# A nanobody against ribosomal protein bS16, mutation by mutation

The surface this nanobody covers consists mostly of strands and loops, where aromatic and aliphatic side chains lie among lysines and arginines. It belongs to bS16, a protein of the small ribosomal subunit, from the Patescibacteria group. All structures and binding outcomes here are computed, not measured.

Target sequence: MLVIKLHRVGVRRKTFYRIVVVDKKVKKGGKNLDILGFWQPSKDYKKIDTTKVKSWQAQGAKLSKGVTALISQLHK

Starting nanobody: QVQLQESGGGLVQPGGSLRLSCAASGSDAIIYIMGWYRQVPGKERELVATIFKDGDTDFADSARGRFTISRGNAKNTVYLQMNNLKPEDTAVYYCWSLWYLGGFADTWGQGTQVTVSS

Predicted structure:
Amino acid sequence: MLVIKLHRVGVRRKTFYRIVVVDKKVKKGGKNLDILGFWQPSKDYKKIDTTKVKSWQAQGAKLSKGVTALISQLHK
Amino acid sequence: QVQLQESGGGLVQPGGSLRLSCAASGSDAIIYIMGWYRQVPGKERELVATIFKDGDTDFADSARGRFTISRGNAKNTVYLQMNNLKPEDTAVYYCWSLWYLGGFADTWGQGTQVTVSS
Repeated sequence: MLVIKLHRVGVRRKTFYRIVVVDKKVKKGGKNLDILGFWQPSKDYKKIDTTKVKSWQAQGAKLSKGVTALISQLHK
Repeated sequence: QVQLQESGGGLVQPGGSLRLSCAASGSDAIIYIMGWYRQVPGKERELVATIFKDGDTDFADSARGRFTISRGNAKNTVYLQMNNLKPEDTAVYYCWSLWYLGGFADTWGQGTQVTVSS
């Protein structure tokens, strides 16, 4: 099952996140299939490749709740 | 295709200083984030400092007040100035970057050893 999710970078609770595509059938520690952007919550700063998000969704990828929320904050 | 080349590691006594450099190379890529991690054998890599494209910076609690991160005039080189070094700062320091060129990707450097010992 393909999922688009947030991946925390670093060992701190308040760092930033990469937006990544993973296959949930691969055990933890597996490689990300793609990087679609980033989010820095403390600055409310994000960059998301929405074209690639749509492409992965067409291939059956599901959005995590966190990614769904981020995308809803973009102008449609 | 951003490649990172680190330099500046070495052996210093407690209380000493080192300046690490990270040179990024890659045509036309937009570099959104550069930063420094460190790793002690047997432990996960730990974020030390980051600098964003707009010049904003952030630091791990262990580094705050002792380390500074800056960018060179050409924006393709990042420096980590480490002051008042402690034995606990001994680690391999890695440069890392998140960048965009037709897609997002990240790159790690090869690492540079910093050893703080009397």

Numbering runs sequentially along each chain rather than by an antibody scheme. At the start, the binder's CDR1 loop rests on target Phe16, Phe38 and Lys47, and CDR2 meets target Phe16, Gln40 and Lys43. CDR3 covers the target strand from Ile35 to Phe38. Each variant is made from the running best, initially this design.

## L98E and F104M

Computed against the starting design, L98E with F104M is negative for binding. In CDR3, Glu98 keeps leucine's contacts with target Ile35 and Phe38 and adds a salt bridge to Arg18. Binder Met104 loses the phenyl ring's contacts with target Ile35 and Phe38 but gains backbone hydrogen bonds to Asp49 and Lys52. A carboxylate beside hydrophobic residues may cost more than its salt bridge repays, though neither mutation is tested alone.

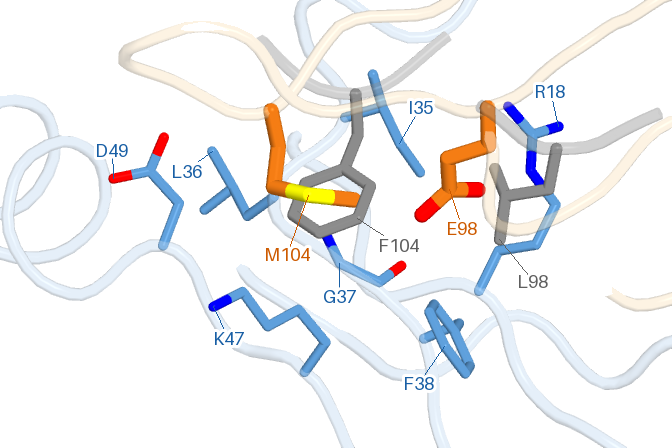
F104M and L98E near target Arg18, Ile35 and Phe38, with old side chains gray, new ones orange and target residues blue. Only one of the repeated predictions is pictured each time, with dashes for its possible hydrogen bonds; only those that persist from model to model count as bonds in the text.

## Y32W, D56L, D58N and L98Y

Honestly, this mutant looks like a large step backward in the predictions. It has no reliable docked structure, so only the old contacts offer clues. Binder Leu56 cannot keep aspartate's salt bridge to target Lys43, and larger side chains at binder positions 32 and 98 may crowd target Phe38.

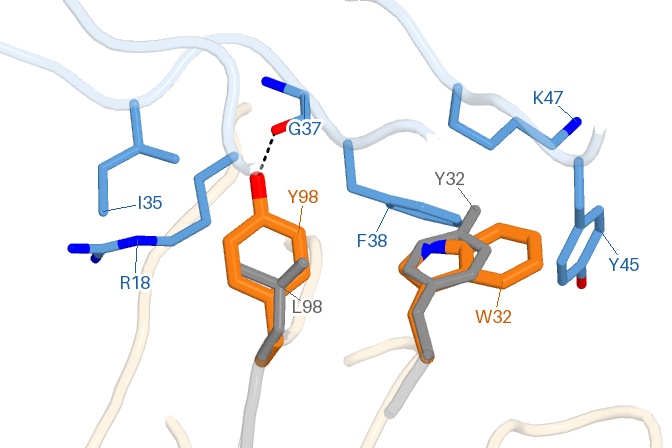
L98Y and Y32W with target Ile35, Phe38, Tyr45 and Lys47.

## Y32S and D56E

The binder receives Y32S and D56E, and the predicted outcome is a steep decline. Its placement on the target becomes uncertain. Serine removes the CDR1 ring that lay against target Phe38 and Lys47, while glutamate lengthens the acid paired with target Lys43. Either could be responsible.

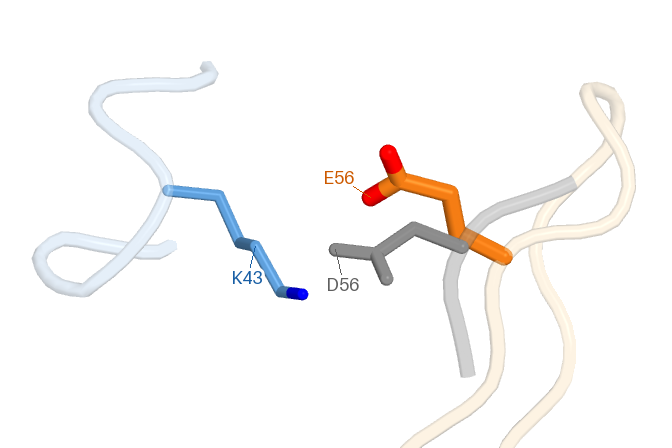
D56E beside target Lys43.

## F52Y and L98T

Modelled against the running best, F52Y with L98T is strongly negative for binding. No dependable complex emerges. Binder Phe52 originally touches target Phe16 and Gln40, and binder Leu98 touches target Ile35 and Phe38. Both mutations bring hydroxyl groups into largely nonpolar contacts, a plausible penalty.

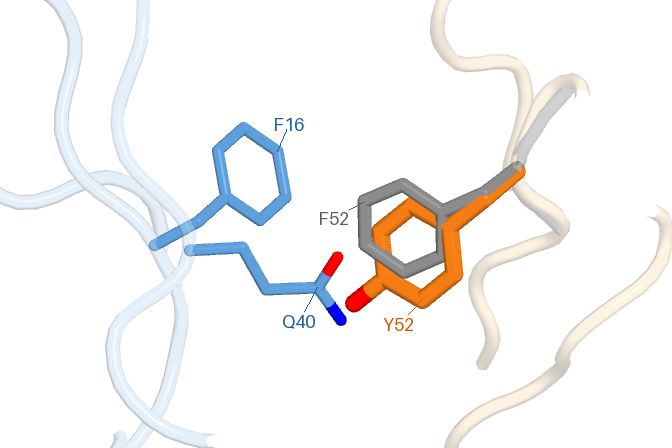
F52Y laid onto the earlier design's pose, with target Phe16 and Gln40.

## D54P, D58N, F104M and A105R

This mutant looks like an improvement in predicted binding. In CDR2, Pro54 meets target Tyr45, where aspartate had no lasting contact. Binder Asn58 rests on target Lys14 and hydrogen-bonds to its backbone, whereas Asp58 only grazed it. Nearby, binder Phe52 gains target Phe38 and Tyr45, and binder Thr50 reaches target Phe16.

In CDR3, Met104 again trades some packing for backbone hydrogen bonds to target Asp49 and Lys52, while Arg105, like alanine, hardly reaches target Ile35. A better-seated CDR2 is a reasonable reading, but the credit cannot be divided. All four mutations are carried forward.

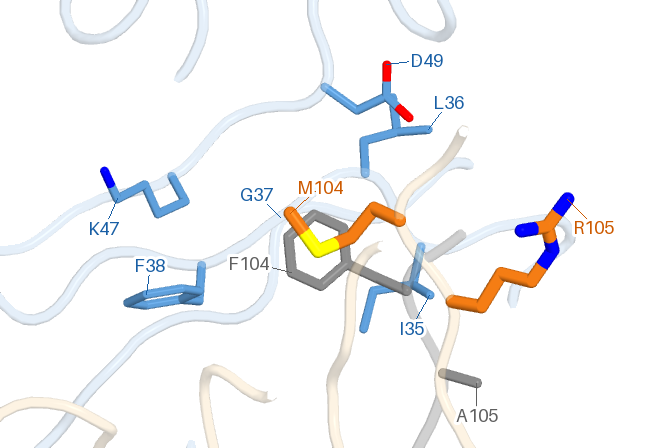
F104M and A105R with target Ile35 through Phe38, Lys47 and Asp49.

## F52Y and F59I

With F52Y and F59I, expected binding declines sharply. Binder Tyr52 keeps target Phe16 but loses Phe38, Gln40 and Tyr45. Binder position 59 only brushes target Val11 before and after. Suspicion therefore falls on the added hydroxyl, although Ile59 could act indirectly.

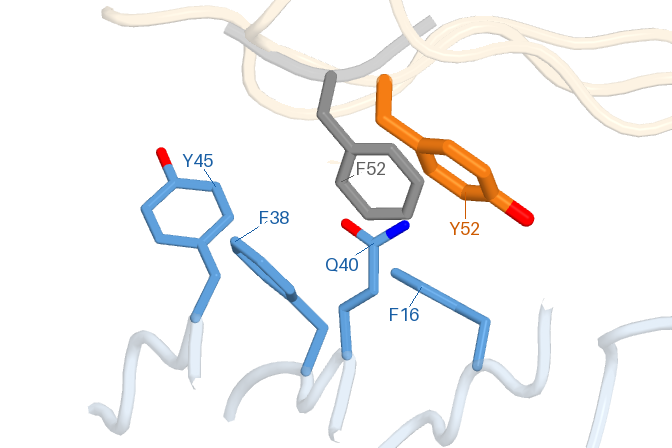
F52Y among target Phe16, Phe38, Gln40 and Tyr45.

## Y32F, T57S, Y100W and G103D

Computed against the running best, this set is negative for binding. Binder Phe32 retains target Phe38 and Lys47, and binder Ser57 stays marginal. In CDR3, Trp100 gains contact with target Asp49, and Asp103 with target Lys52. These gains may not offset what goes: binder Pro54 leaves target Tyr45, and framework Asp61 leaves target Val11.

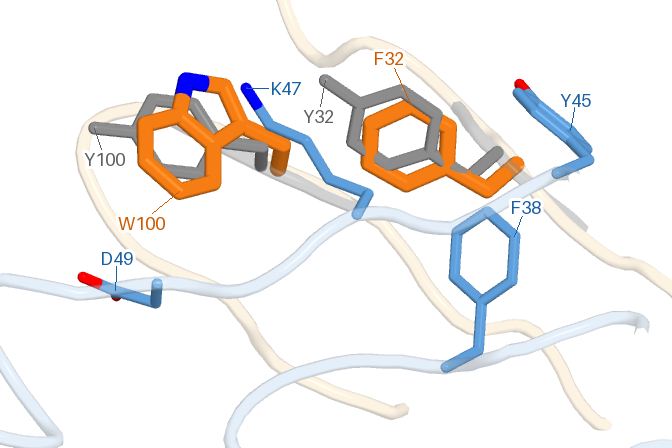
Y32F and Y100W with target Phe38, Tyr45, Lys47 and Asp49.

## I33V, F52L, W96V and D106W

Frankly, this mutant is predicted to be far worse, and it cannot be placed with confidence. Binder Ile33 and Phe52, both against target Phe16 and Phe38, shrink, as does binder Trp96 against target Arg18. Binder position 106 grows beside target Ile35. Staying hydrophobic is probably not enough when shape changes this much.

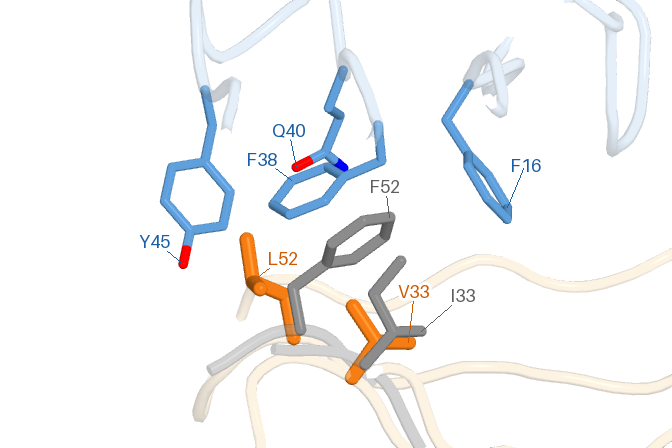
F52L and I33V laid onto the earlier design's pose, with target Phe16, Phe38, Gln40 and Tyr45.

## F52T

A single change is made, F52T, and predicted binding declines. Threonine keeps target Tyr45 but loses Phe16, Phe38 and Gln40, and binder Asn58 loses its hydrogen bond to target Lys14. This variant isolates position 52 and suggests that the phenyl ring spans a patch that a short, polar side chain cannot.

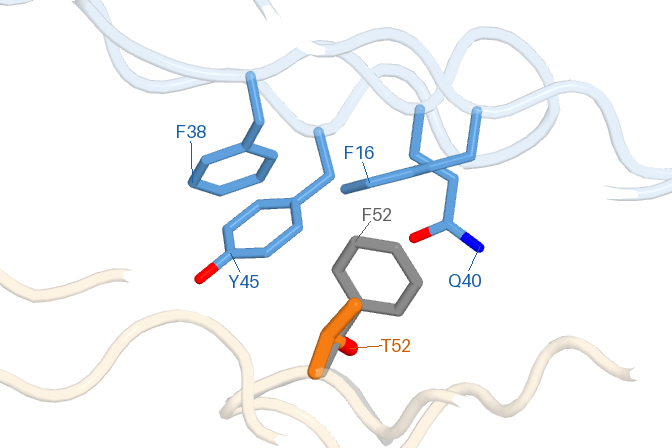
F52T with target Phe16, Phe38, Gln40 and Tyr45.

## D106L

Computed against the running best, D106L is flat for binding. In CDR3, leucine keeps aspartate's contact with target Ile35 and adds Arg18. Meanwhile binder Asp56 pairs with target Lys14, but binder Arg105 approaches the like-charged target Lys52. The effects may cancel, and the mutation is not kept.

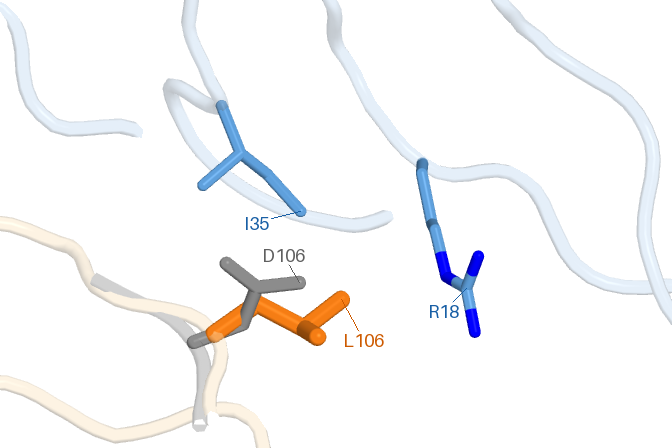
D106L beside target Arg18 and Ile35.

## W99Y and L101S

The W99Y, L101S mutant looks like a predicted improvement, and both mutations are carried forward. Neither CDR3 position touches the target consistently, before or after. Binder Asp56 gains a salt bridge to target Lys14, but that also appeared with D106L without net benefit. The contacts do not explain this result.

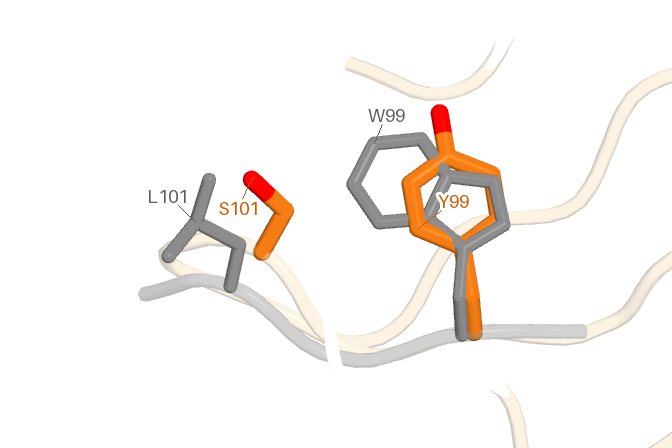
W99Y and L101S, with no target residue close enough to draw.

## K53L, N58I, M104F and R105S

These four changes leave expected binding about the same, and none is kept. Binder Ile58 exchanges asparagine's hydrogen bond for wider packing on target Lys14, Thr15 and Phe16. Binder Phe104 regains target Ile35 and Phe38 but gives up the backbone hydrogen bonds. Binder positions 53 and 105 remain peripheral. Packing and hydrogen bonding seem to trade about evenly.

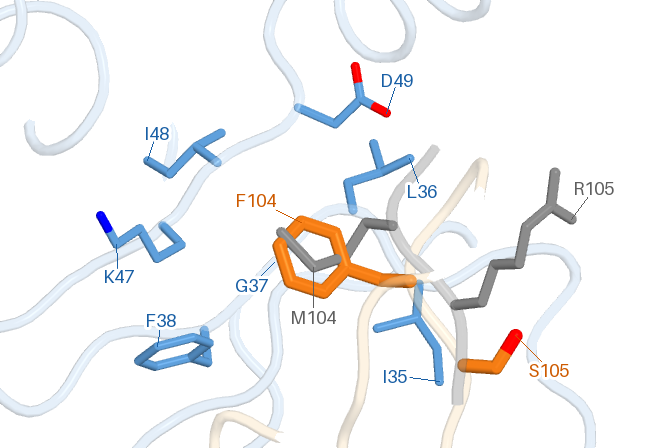
M104F and R105S with target Ile35 through Phe38 and Lys47 through Asp49.

## T50V

Modelled against the running best, T50V is positive for binding and is carried forward. This CDR2 position touches target Phe16 before and after. Valine replaces threonine's hydroxyl with a methyl at nearly the same size, which probably suits the aromatic neighbour. The gain comes even though binder Asp56 loses its salt bridge to target Lys43.

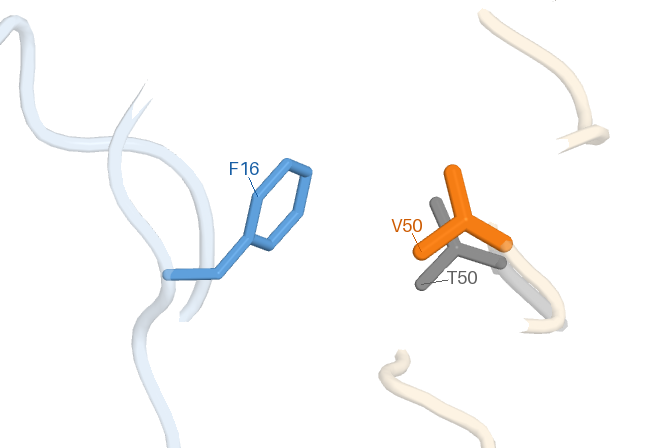
T50V beside target Phe16.

## I33L and P54K

Honestly, this mutant looks like a step backward in modelled binding. Binder Leu33 still meets target Phe16 and Phe38, and binder Lys54 still meets target Tyr45. However, binder Phe52 loses that tyrosine, and framework Asp61 loses a salt bridge to target Arg12. Proline's rigidity may help hold CDR2 in place.

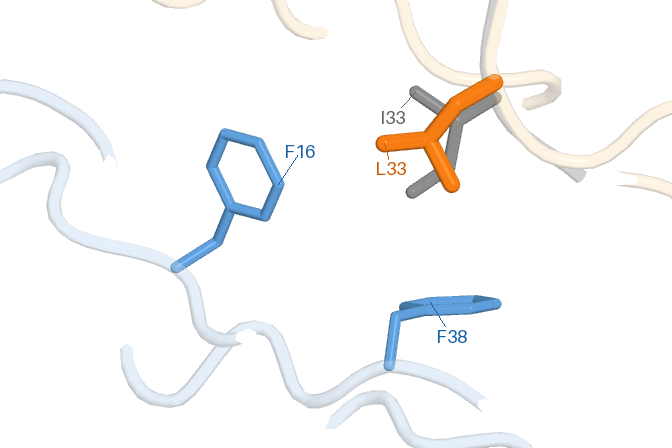
I33L with target Phe16 and Phe38.

## P54L and T57Q

CDR2 receives P54L and T57Q, and the predicted outcome is a decline. Binder Leu54 keeps target Tyr45, but binder Gln57 loses threonine's backbone hydrogen bond to target Lys14. Binder Phe52 again parts from target Tyr45 when the proline goes, which supports a role in loop shape without proving it.

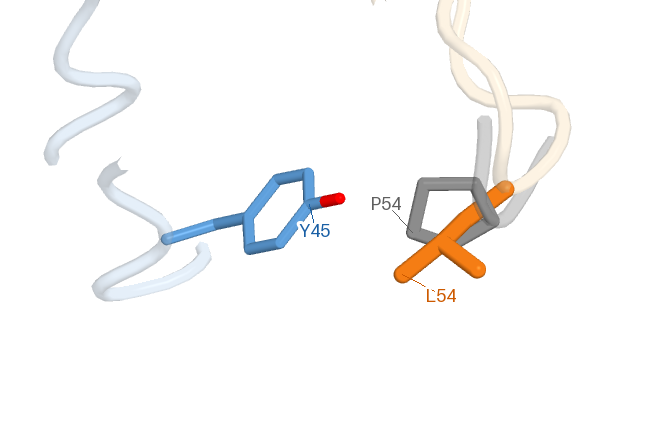
P54L beside target Tyr45.

## D56P and R105P

Computed against the running best, D56P with R105P is strongly negative, and no trustworthy binding arrangement results. Binder Asp56 had a salt bridge to target Lys14, a hydrogen bond to Gln40 and contact with Lys43, whereas binder Arg105 only skimmed target Ile35. Proline cannot supply those polar interactions and may distort either loop.

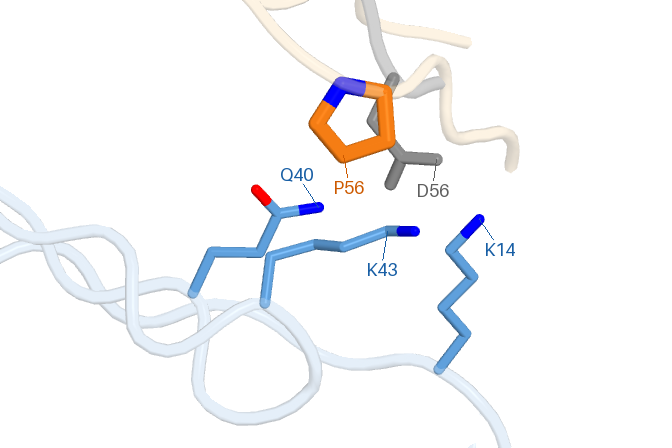
D56P laid onto the earlier design's pose, with target Lys14, Gln40 and Lys43.

## Y32M and R105Y

This mutant looks like a large predicted setback. Yet binder Met32 still touches target Phe38 and Lys47, binder Tyr105 stays marginal, and binder Tyr100 gains target Lys47. The contacts leave the drop unexplained, although a flexible methionine may be a poor substitute for a flat ring.

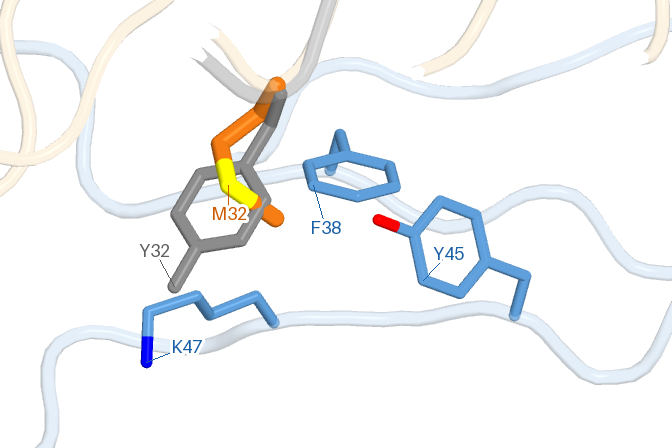
Y32M with target Phe38, Tyr45 and Lys47.

## F52N and D56S

With F52N and D56S, predicted binding falls steeply, and the binder's position is unresolved. Asparagine removes the ring between target Phe16, Phe38 and Tyr45, and serine removes the charge facing target Lys14. CDR2 probably loses nonpolar and polar anchors together.

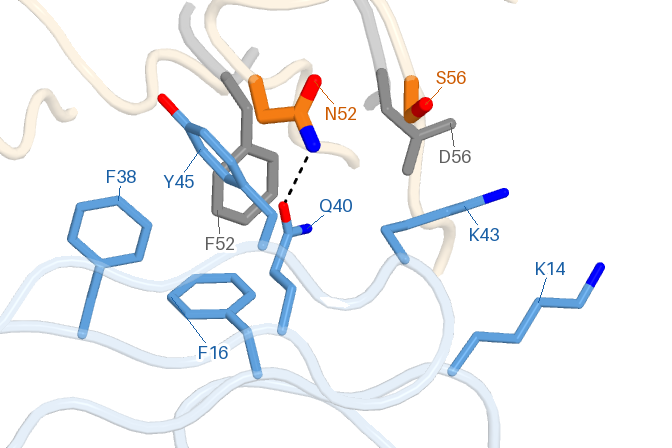
F52N and D56S with target Lys14, Phe16, Phe38, Gln40, Lys43 and Tyr45.

## The resulting design

The overall best is the T50V variant, which also carries D54P, D58N, W99Y, L101S, F104M and A105R. It is predicted to bind far better than the start, with a confidently modelled interface.

Final sequence: QVQLQESGGGLVQPGGSLRLSCAASGSDAIIYIMGWYRQVPGKERELVAVIFKPGDTNFADSARGRFTISRGNAKNTVYLQMNNLKPEDTAVYYCWSLYYSGGMRDTWGQGTQVTVSS

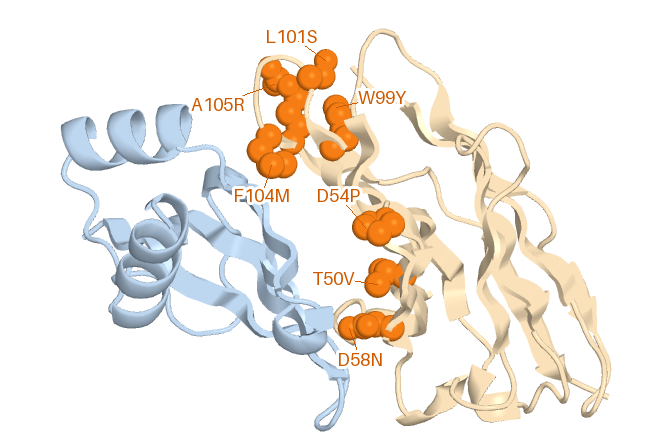
The whole final complex, with the target pale blue, the binder pale orange and side chains that differ from the start as orange spheres.

## What this target wants

The predictions favor close-fitting nonpolar cover over target Phe16, Phe38 and Tyr45. Binder Phe52 is central, and every variant replacing it fares worse, even with tyrosine. Around it, they favor valine over threonine at binder position 50 and, on evidence from combined mutations, Tyr32, Ile33, a rigid Pro54 and an aliphatic Leu98.

At the polar edge, the favored design sets binder Asp56, Thr57 and Asn58 against target Lys14, and binder Asp61 against target Arg12. Binder position 104 appears to accept methionine or phenylalanine, and position 106 aspartate or leucine.

The predictions argue against shrinking the central side chains, adding polar groups among them, or replacing binder Asp56. An added contact or salt bridge does not by itself ensure better predicted binding.